Mutating a nanobody against a ToxN/AbiQ family toxin

The target is a ToxN/AbiQ family toxin from a type III toxin-antitoxin system of Fusobacteriales.

Target sequence: MKLYEVDESYINYLKLFDNRVLNYSGENYTKTRKYIGVLLKVNNCDYLAPLSSPNKKSDYTNGKIRKSNNFIIRIIDKQRNILLGTIKISNMIAIFDKTVIKYYDIHKETDEGYKKLILKELRFIYANKEKIKKTAIKLYNQKIHNMSMDYIKHTIDFLLLEEKAKLYKK

Starting nanobody, numbered sequentially along the chain: DVQLQESGGGLVQAGGSLRLSCAASGSVSSIEVMGWWRQAPGKEREFVARIKRDGSILLADSVKGRFTISIDSAENTLALQMNRLKPEDTAVYYCFAFKNQFYWGQGTQVTVSS

Predicted complex (target, then binder):
Amino acid sequence: MKLYEVDESYINYLKLFDNRVLNYSGENYTKTRKYIGVLLKVNNCDYLAPLSSPNKKSDYTNGKIRKSNNFIIRIIDKQRNILLGTIKISNMIAIFDKTVIKYYDIHKETDEGYKKLILKELRFIYANKEKIKKTAIKLYNQKIHNMSMDYIKHTIDFLLLEEKAKLYKK
Amino acid sequence: DVQLQESGGGLVQAGGSLRLSCAASGSVSSIEVMGWWRQAPGKEREFVARIKRDGSILLADSVKGRFTISIDSAENTLALQMNRLKPEDTAVYYCFAFKNQFYWGQGTQVTVSS
């Protein structure tokens, strides 16, 4: 699995149709995570599952890191028991036109702190690629079958956005 | 197929308000999304706000708390209420509609003087 950046105009286009598409980025000063994600195959469609920074409110319960589940994979440094980031499966987006993504080359990253973080996350992603793929396929199938779990309400409308993604012109 | 006519632009002092309107005509029954983009001189177009047929609203972060978007579905008229205007809001404002493709209005100039 490799990491890719996504064109801001594509993100903004998809957001026209579904509010659950994550923002490209805010106006942040120095430590904003770039909009990058893991490229996955889900039922013959390419999907990009975004990486996100830890959130003190949503990723923790009583100071403890919450477990990964059907819609989010938590990237944990087990030796230090710290949360490095998350893979937001519920917010994954369809990629039909590969020109909207660009390979993220870690060796060209100039922010040494961010580079160190991403290298740790890449090791986790590599070790867990089958779990990530299975989670994505399962959630996709649950969403398209309109299952009643509460997290399905907060999951991107995959079929709608596949339709809209095919209409996108750069 | 869809025709869009903007109105309500003009010159206003910083801190002031303007209300833009966009009337849609033609094949309007299947419009999925309506909204506003803006373009300042020498800059790329910037998303401002949109509303979906189901009433779902999205606003750009730069205008949240200051701008309000609404639609009169009986008249197919989109409105953008712009409050506490800043010089940075100076731009041509374009109404858009999406129905399998984008449709754009001619644009209306908004100028905010300091």
């Amino acid at each position: 699995m490799k990491l890719y950046e996504v064109d801001e105009s594509y993100i903004n286009y998809l957001k026209l149709f579904d509010n659950r598409v994550l923002n490209y980025s805010g106006e942040n000063y120095t430590k904003t995570r770039k909009y990058i994600g893991v490229l996955l195959k889900v039922n013959n469609c390419d999907y990009l599952a975004p990486l996100s920074s830890p959130n003190k409110k949503s990723d923790y319960t009583n100071g403890k890191i919450r477990k990964s589940n059907n819609f989010i994979i938590r990237i944990i440094d087990k030796q230090r028991n710290i949360l490095l980031g998350t893979i937001k499966i519920s917010n994954m987006i369809a990629i039909f036109d590969k020109t909207v993504i660009k390979y993220y080359d870690i060796h060209k990253e100039t922010d040494e702190g961010y580079k160190k973080l991403i290298l740790k996350e890449l090791r986790f992603i590599y070790a867990n690629k089958e779990k990530i793929k299975k989670t994505a396929i399962k959630l996709y199938n649950q969403k398209i079958h309109n299952m009643s779990m509460d997290y399905i309400k907060h999951t991107i409308d995959f079929l709608l956005l596949e339709e809209k993604a095919k209409l996108y012109k750069k | 197929d869809v025709q869009l006519q903007e109105s309500g632009g003009g010159l206003v002092q910083a801190g002031g308000s303007l209300r833009l309107s966009c009337a849609a005509s033609g094949s309007v029954s299947s419009i999925e999304v309506m909204g506003w983009w803006r373009q300042a001189p020498g800059k790329e177009r910037e998303f401002v706000a949109r509303i979906k047929r189901d009433g779902s609203i999205l606003l750009a972060d730069s205008v949240k708390g200051r701008f309000t978007i609404s639609i009169d579905s009986a008249e197919n008229t989109l409105a953008l209420q712009m409050n506490r205007l800043k010089p940075e809001d100076t731009a041509v404002y374009y109404c858009f509609a999406f129905k399998n493709q984008f449709y754009w209005g001619q644009g209306t100039q908004v100028t905010v003087s300091s």

All structures and outcomes here are computed rather than measured, and real binding may differ.

In round 1, the binder is altered by E32D, which loosens its predicted grip. In the parent (the best design so far), E32 of CDR1 forms a salt bridge with target K164. The variant cannot be placed reliably. Aspartate keeps the charge but is one carbon shorter, so reach may matter.

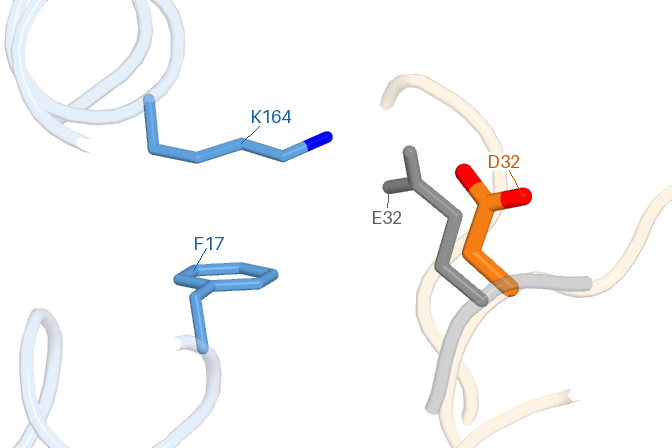
E32D beside target F17 and K164, with the old side chain gray, the new one orange and target residues blue. Each close-up shows one of several predicted models, with close polar atoms joined by dashes; the text goes by what most predictions agree on, which may be fewer bonds.

In round 2, the binder bearing F98L is predicted to underperform the parent. F98 in CDR3 rests against target F17 and K164, and with leucine no clear binding mode emerges. A smaller, branched side chain probably cannot replace the ring's broad face.

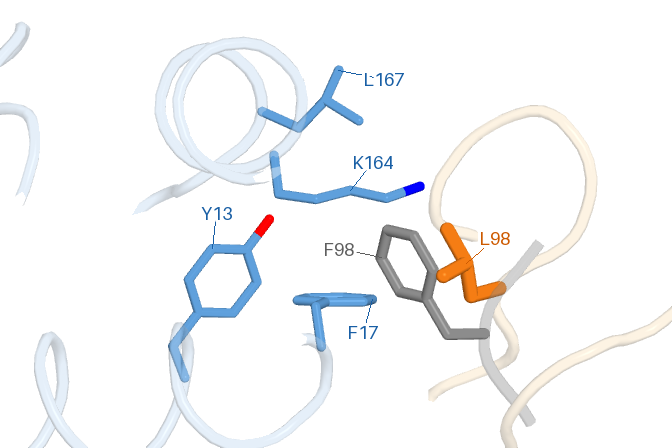
F98L with target Y13, F17, K164 and L167.

Round 3 brings L58P+F96M, and computed affinity declines. The parent's L58 in CDR2 lies against target K15, while F96 in CDR3 only grazes target L16. The variant's placement is uncertain. Proline may distort the backbone, but neither mutation can be blamed individually.

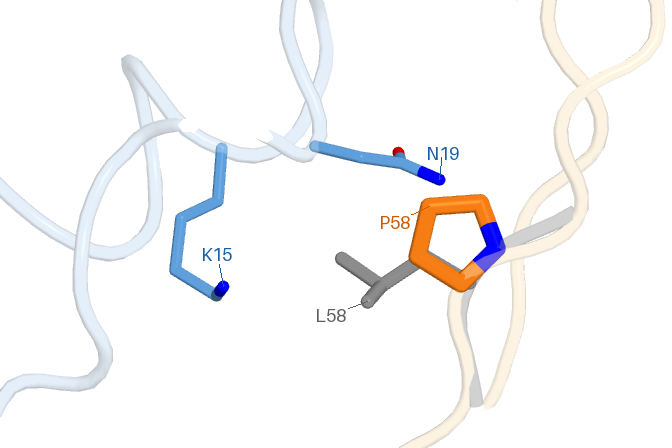
L58P laid onto the parent's pose, near target K15 and N19.

The S56Y mutation of round 4 is expected to leave the binder less able to bind. S56 in CDR2 merely brushes target N19, and the variant has no convincing fit. Tyrosine may be too bulky, though so faint a contact explains little.

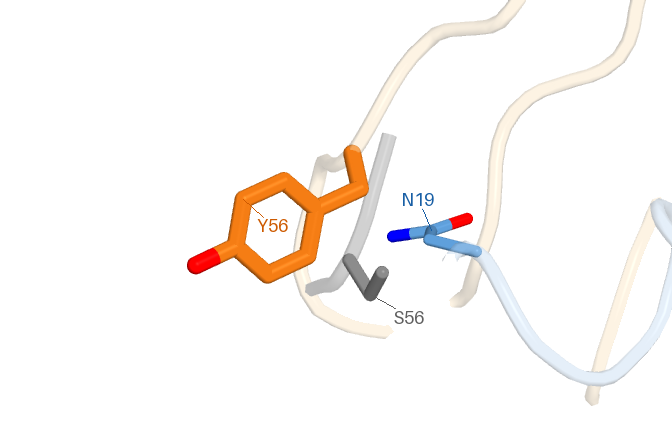
S56Y beside target N19.

In round 5, the F98P variant's modelled grip is looser than the parent's. Proline removes the ring that meets target F17 and K164, and no dependable complex results. It also restricts the backbone, which could reshape CDR3.

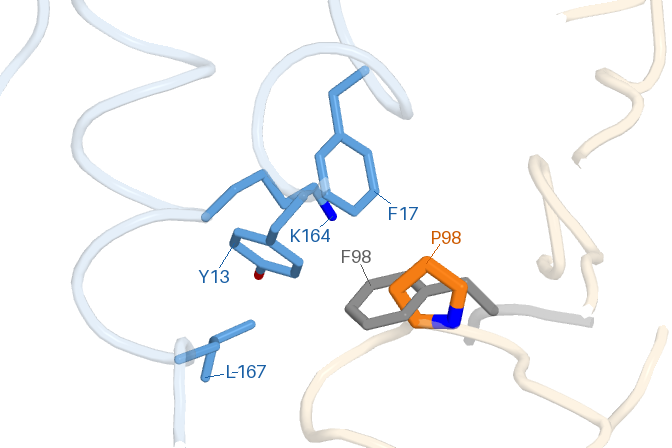
F98P with target Y13, F17, K164 and L167.

Round 6 alters the binder by S56T+N100T, weakening its predicted hold. In the parent, S56 only skims target N19, as N100 in CDR3 does target L167. The variant's position is unresolved, and these marginal contacts do not explain why.

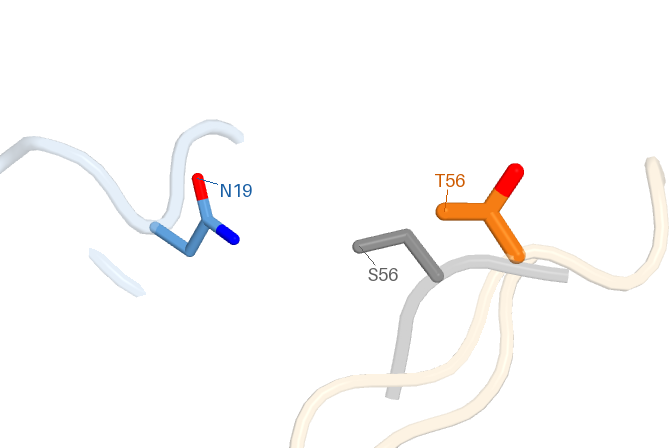
S56T beside target N19.

In round 7, the binder carrying K52S fares worse than the parent in the prediction. K52 in CDR2 leans on target F17 and hydrogen bonds to its backbone, whereas the variant finds no reliable seat. In the parent's present orientation, serine is probably too short to replace those contacts.

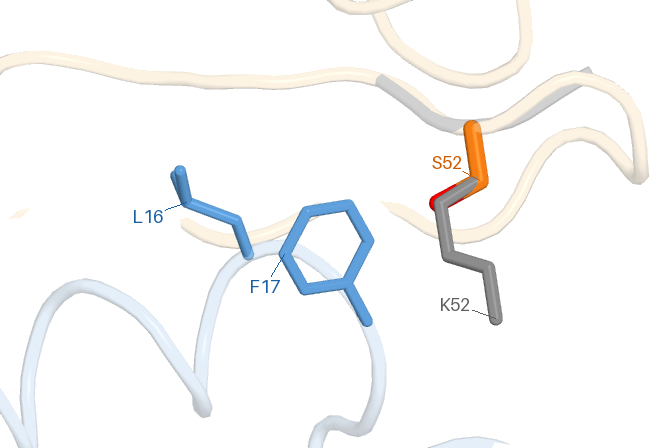
K52S laid onto the parent's pose, near target L16 and F17.

With F98R in round 8, affinity falls in silico. A flexible, charged side chain replaces the ring against target F17 and K164, and the binding mode becomes uncertain. Together with leucine and proline, this suggests that the site prefers an aromatic surface. The starting design remains the parent.

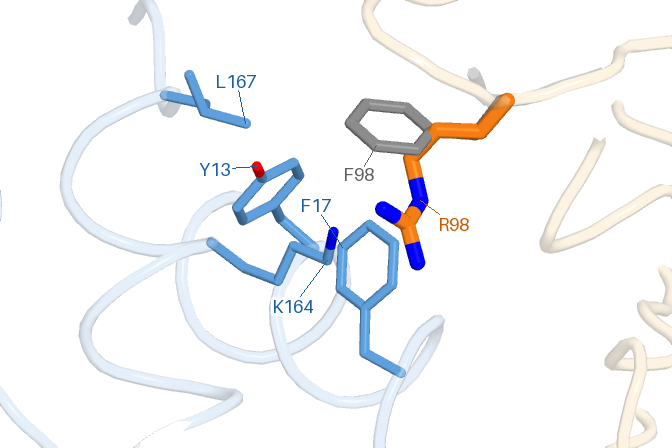
F98R laid onto the parent's pose, with target Y13, F17, K164 and L167.

In round 9, F102L is expected to leave the binder about as able to bind as before. F102 in CDR3 touches target Y13 and L16, while leucine keeps only Y13. Elsewhere, binder W37 meets target N12 and binder F96 settles against target L16, but binder E44 approaches the like-charged target E8. Gains and losses plausibly cancel, and the mutation is not kept.

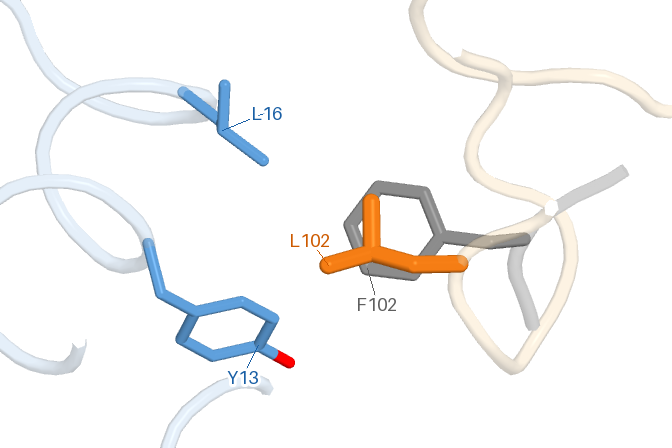
F102L with target Y13 and L16.

In round 10, the F98W+F102M variant's predicted grip is tighter than before. Where F98 meets target F17 and K164, the larger W98 spans Y13, F17 and L167. M102 gives up target Y13 but keeps L16, which binder F96 now also presses against. Tryptophan fits the apparent aromatic preference, and flexible methionine may accommodate it, although their effects cannot be separated. Both are carried into the new parent.

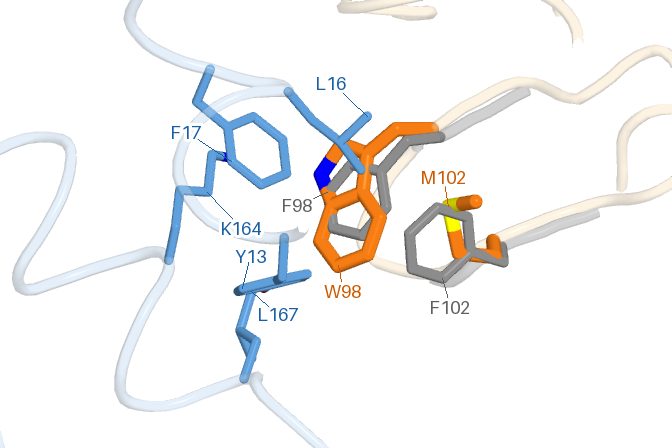
F98W+F102M with target Y13, L16, F17, K164 and L167.

In round 11, the binder is altered by R50G, and its modelled grip tightens greatly. R50 in CDR2 looks valuable: it hydrogen bonds to target N19 and the backbone of K15 and L16, and lies against L16. Glycine hardly reaches L16, but the whole binder shifts. Its V33 now meets target L16 and its framework W37 meets target S9 and Y168, while its K52 loses hold of target F17.

Removing the long arginine may let the surfaces fit more closely, so even a residue rich in hydrogen bonds can be worth changing. R50G joins the parent.

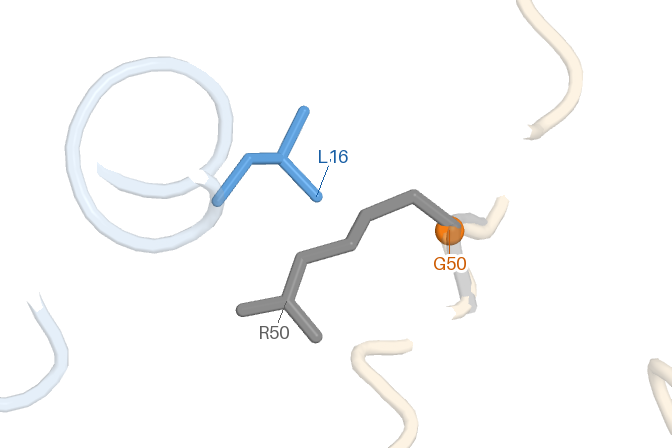
R50G beside target L16, with the old binder laid onto the new pose.

In round 12, the binder bearing K52N+F96S is predicted to fall far short of the parent. Both original side chains rest on target L16, and the variant cannot be positioned with confidence. Shorter polar groups may cover this leucine poorly, but the loss cannot be assigned to either mutation.

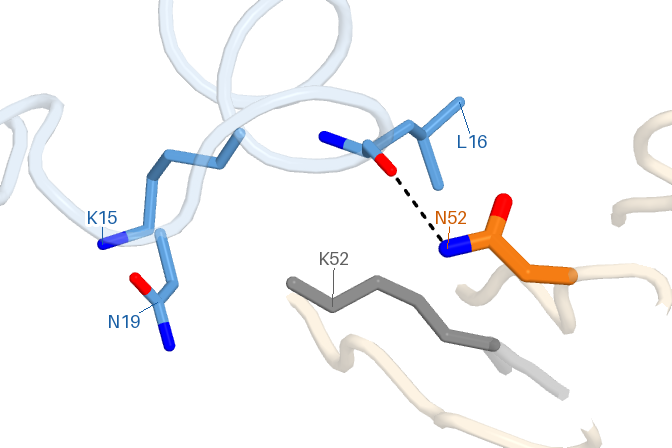
K52N with target K15, L16 and N19.

For L58M in round 13, computed affinity drops sharply. Methionine retains leucine's contacts with target K15 and L16 and adds N12, so the contacts do not explain the drop. Leucine's compact, branched shape may simply fit better.

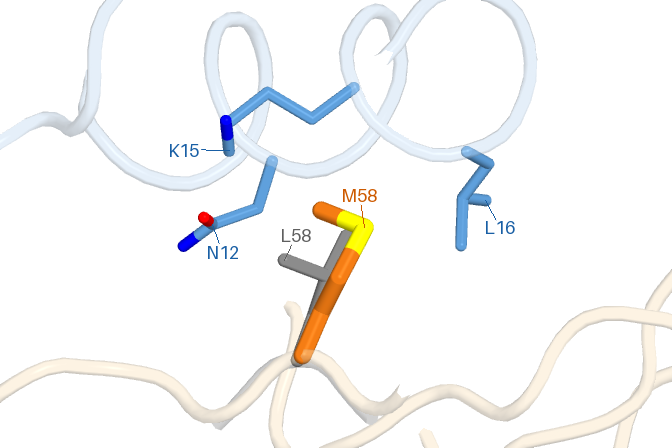
L58M with target N12, K15 and L16.

In round 14, L58F+L59V is expected to leave the binder much less able to bind. F58 keeps target K15 but loses L16, and V59 lacks the glancing contact of L59 with target N12. Binder K52 gains a hydrogen bond to target N19, apparently without compensating. The result fits a preference for leucine at 58, though L59V may contribute. The parent is unchanged.

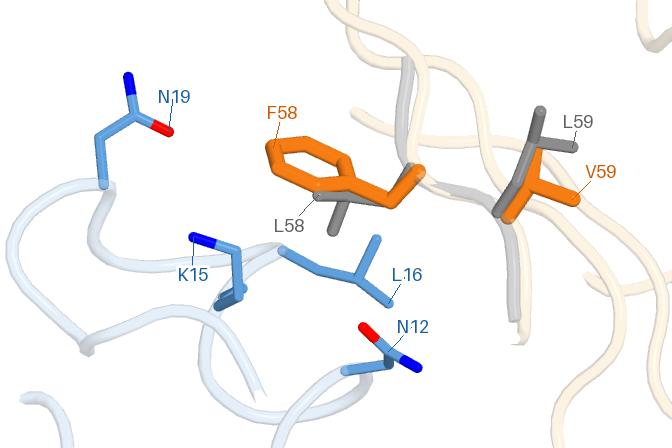
L58F+L59V with target N12, K15, L16 and N19.

In round 15, the K52S variant's predicted grip is tighter than the parent's. Serine still touches target L16, as lysine does. Binder R53 gains a backbone-to-backbone hydrogen bond with target L16, binder D54 bonds to target N19, and binder E32 meets target F17, although binder F96 leaves L16. The mutation is kept.

Compare round 7, where the same mutation removes a lysine bonded to target F17. After R50G that bond is already gone, and a small residue probably lets CDR2 draw closer. A rejected mutation can deserve another try once the pose changes.

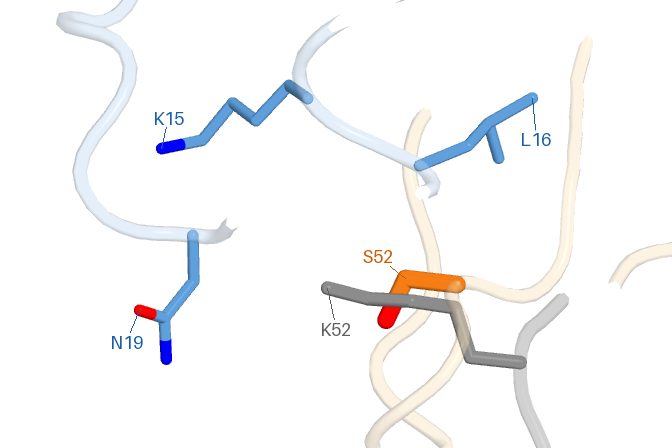
K52S with target K15, L16 and N19.

The best design overall is R50G+K52S+F98W+F102M, which has a confidently modelled interface and is predicted to bind far better than the start.

Final sequence: DVQLQESGGGLVQAGGSLRLSCAASGSVSSIEVMGWWRQAPGKEREFVAGISRDGSILLADSVKGRFTISIDSAENTLALQMNRLKPEDTAVYYCFAWKNQMYWGQGTQVTVSS

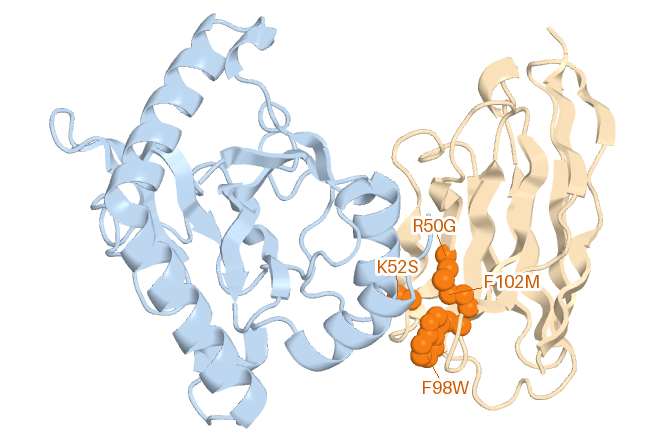
The final complex, with the target pale blue, the binder pale orange and side chains that differ from the start as orange spheres.

The predictions favor a binder that covers the target's hydrophobic helical patch of Y13, L16, F17 and L167. In CDR3, that means a large aromatic at 98, paired here with a flexible nonpolar residue at 102. In the final complex, W98 lies against target F17, K164 and L167, M102 against target Y13 and Y168, and F96 against target Y13. In CDR1, V33 covers target L16 and F17, and glutamate at 32 supplies the salt bridge to target K164.

In CDR2, the predictions favor glycine at 50 and, with that in place, serine at 52, an arrangement in which R53 and D54 hydrogen bond to the target. Leucine suits position 58, against target K15 and L16. The framework also contributes, though no round mutates it: W37 and F47 lie along the target helix around S9, E44 pairs with target K170, and D61 bonds to target E8 and S25 despite sharing E8's charge.

The changes to avoid, according to these predictions, are shortening E32, putting leucine, proline or arginine at 98, placing tyrosine at 56, replacing L58, and trimming K52 to serine while R50 is still present.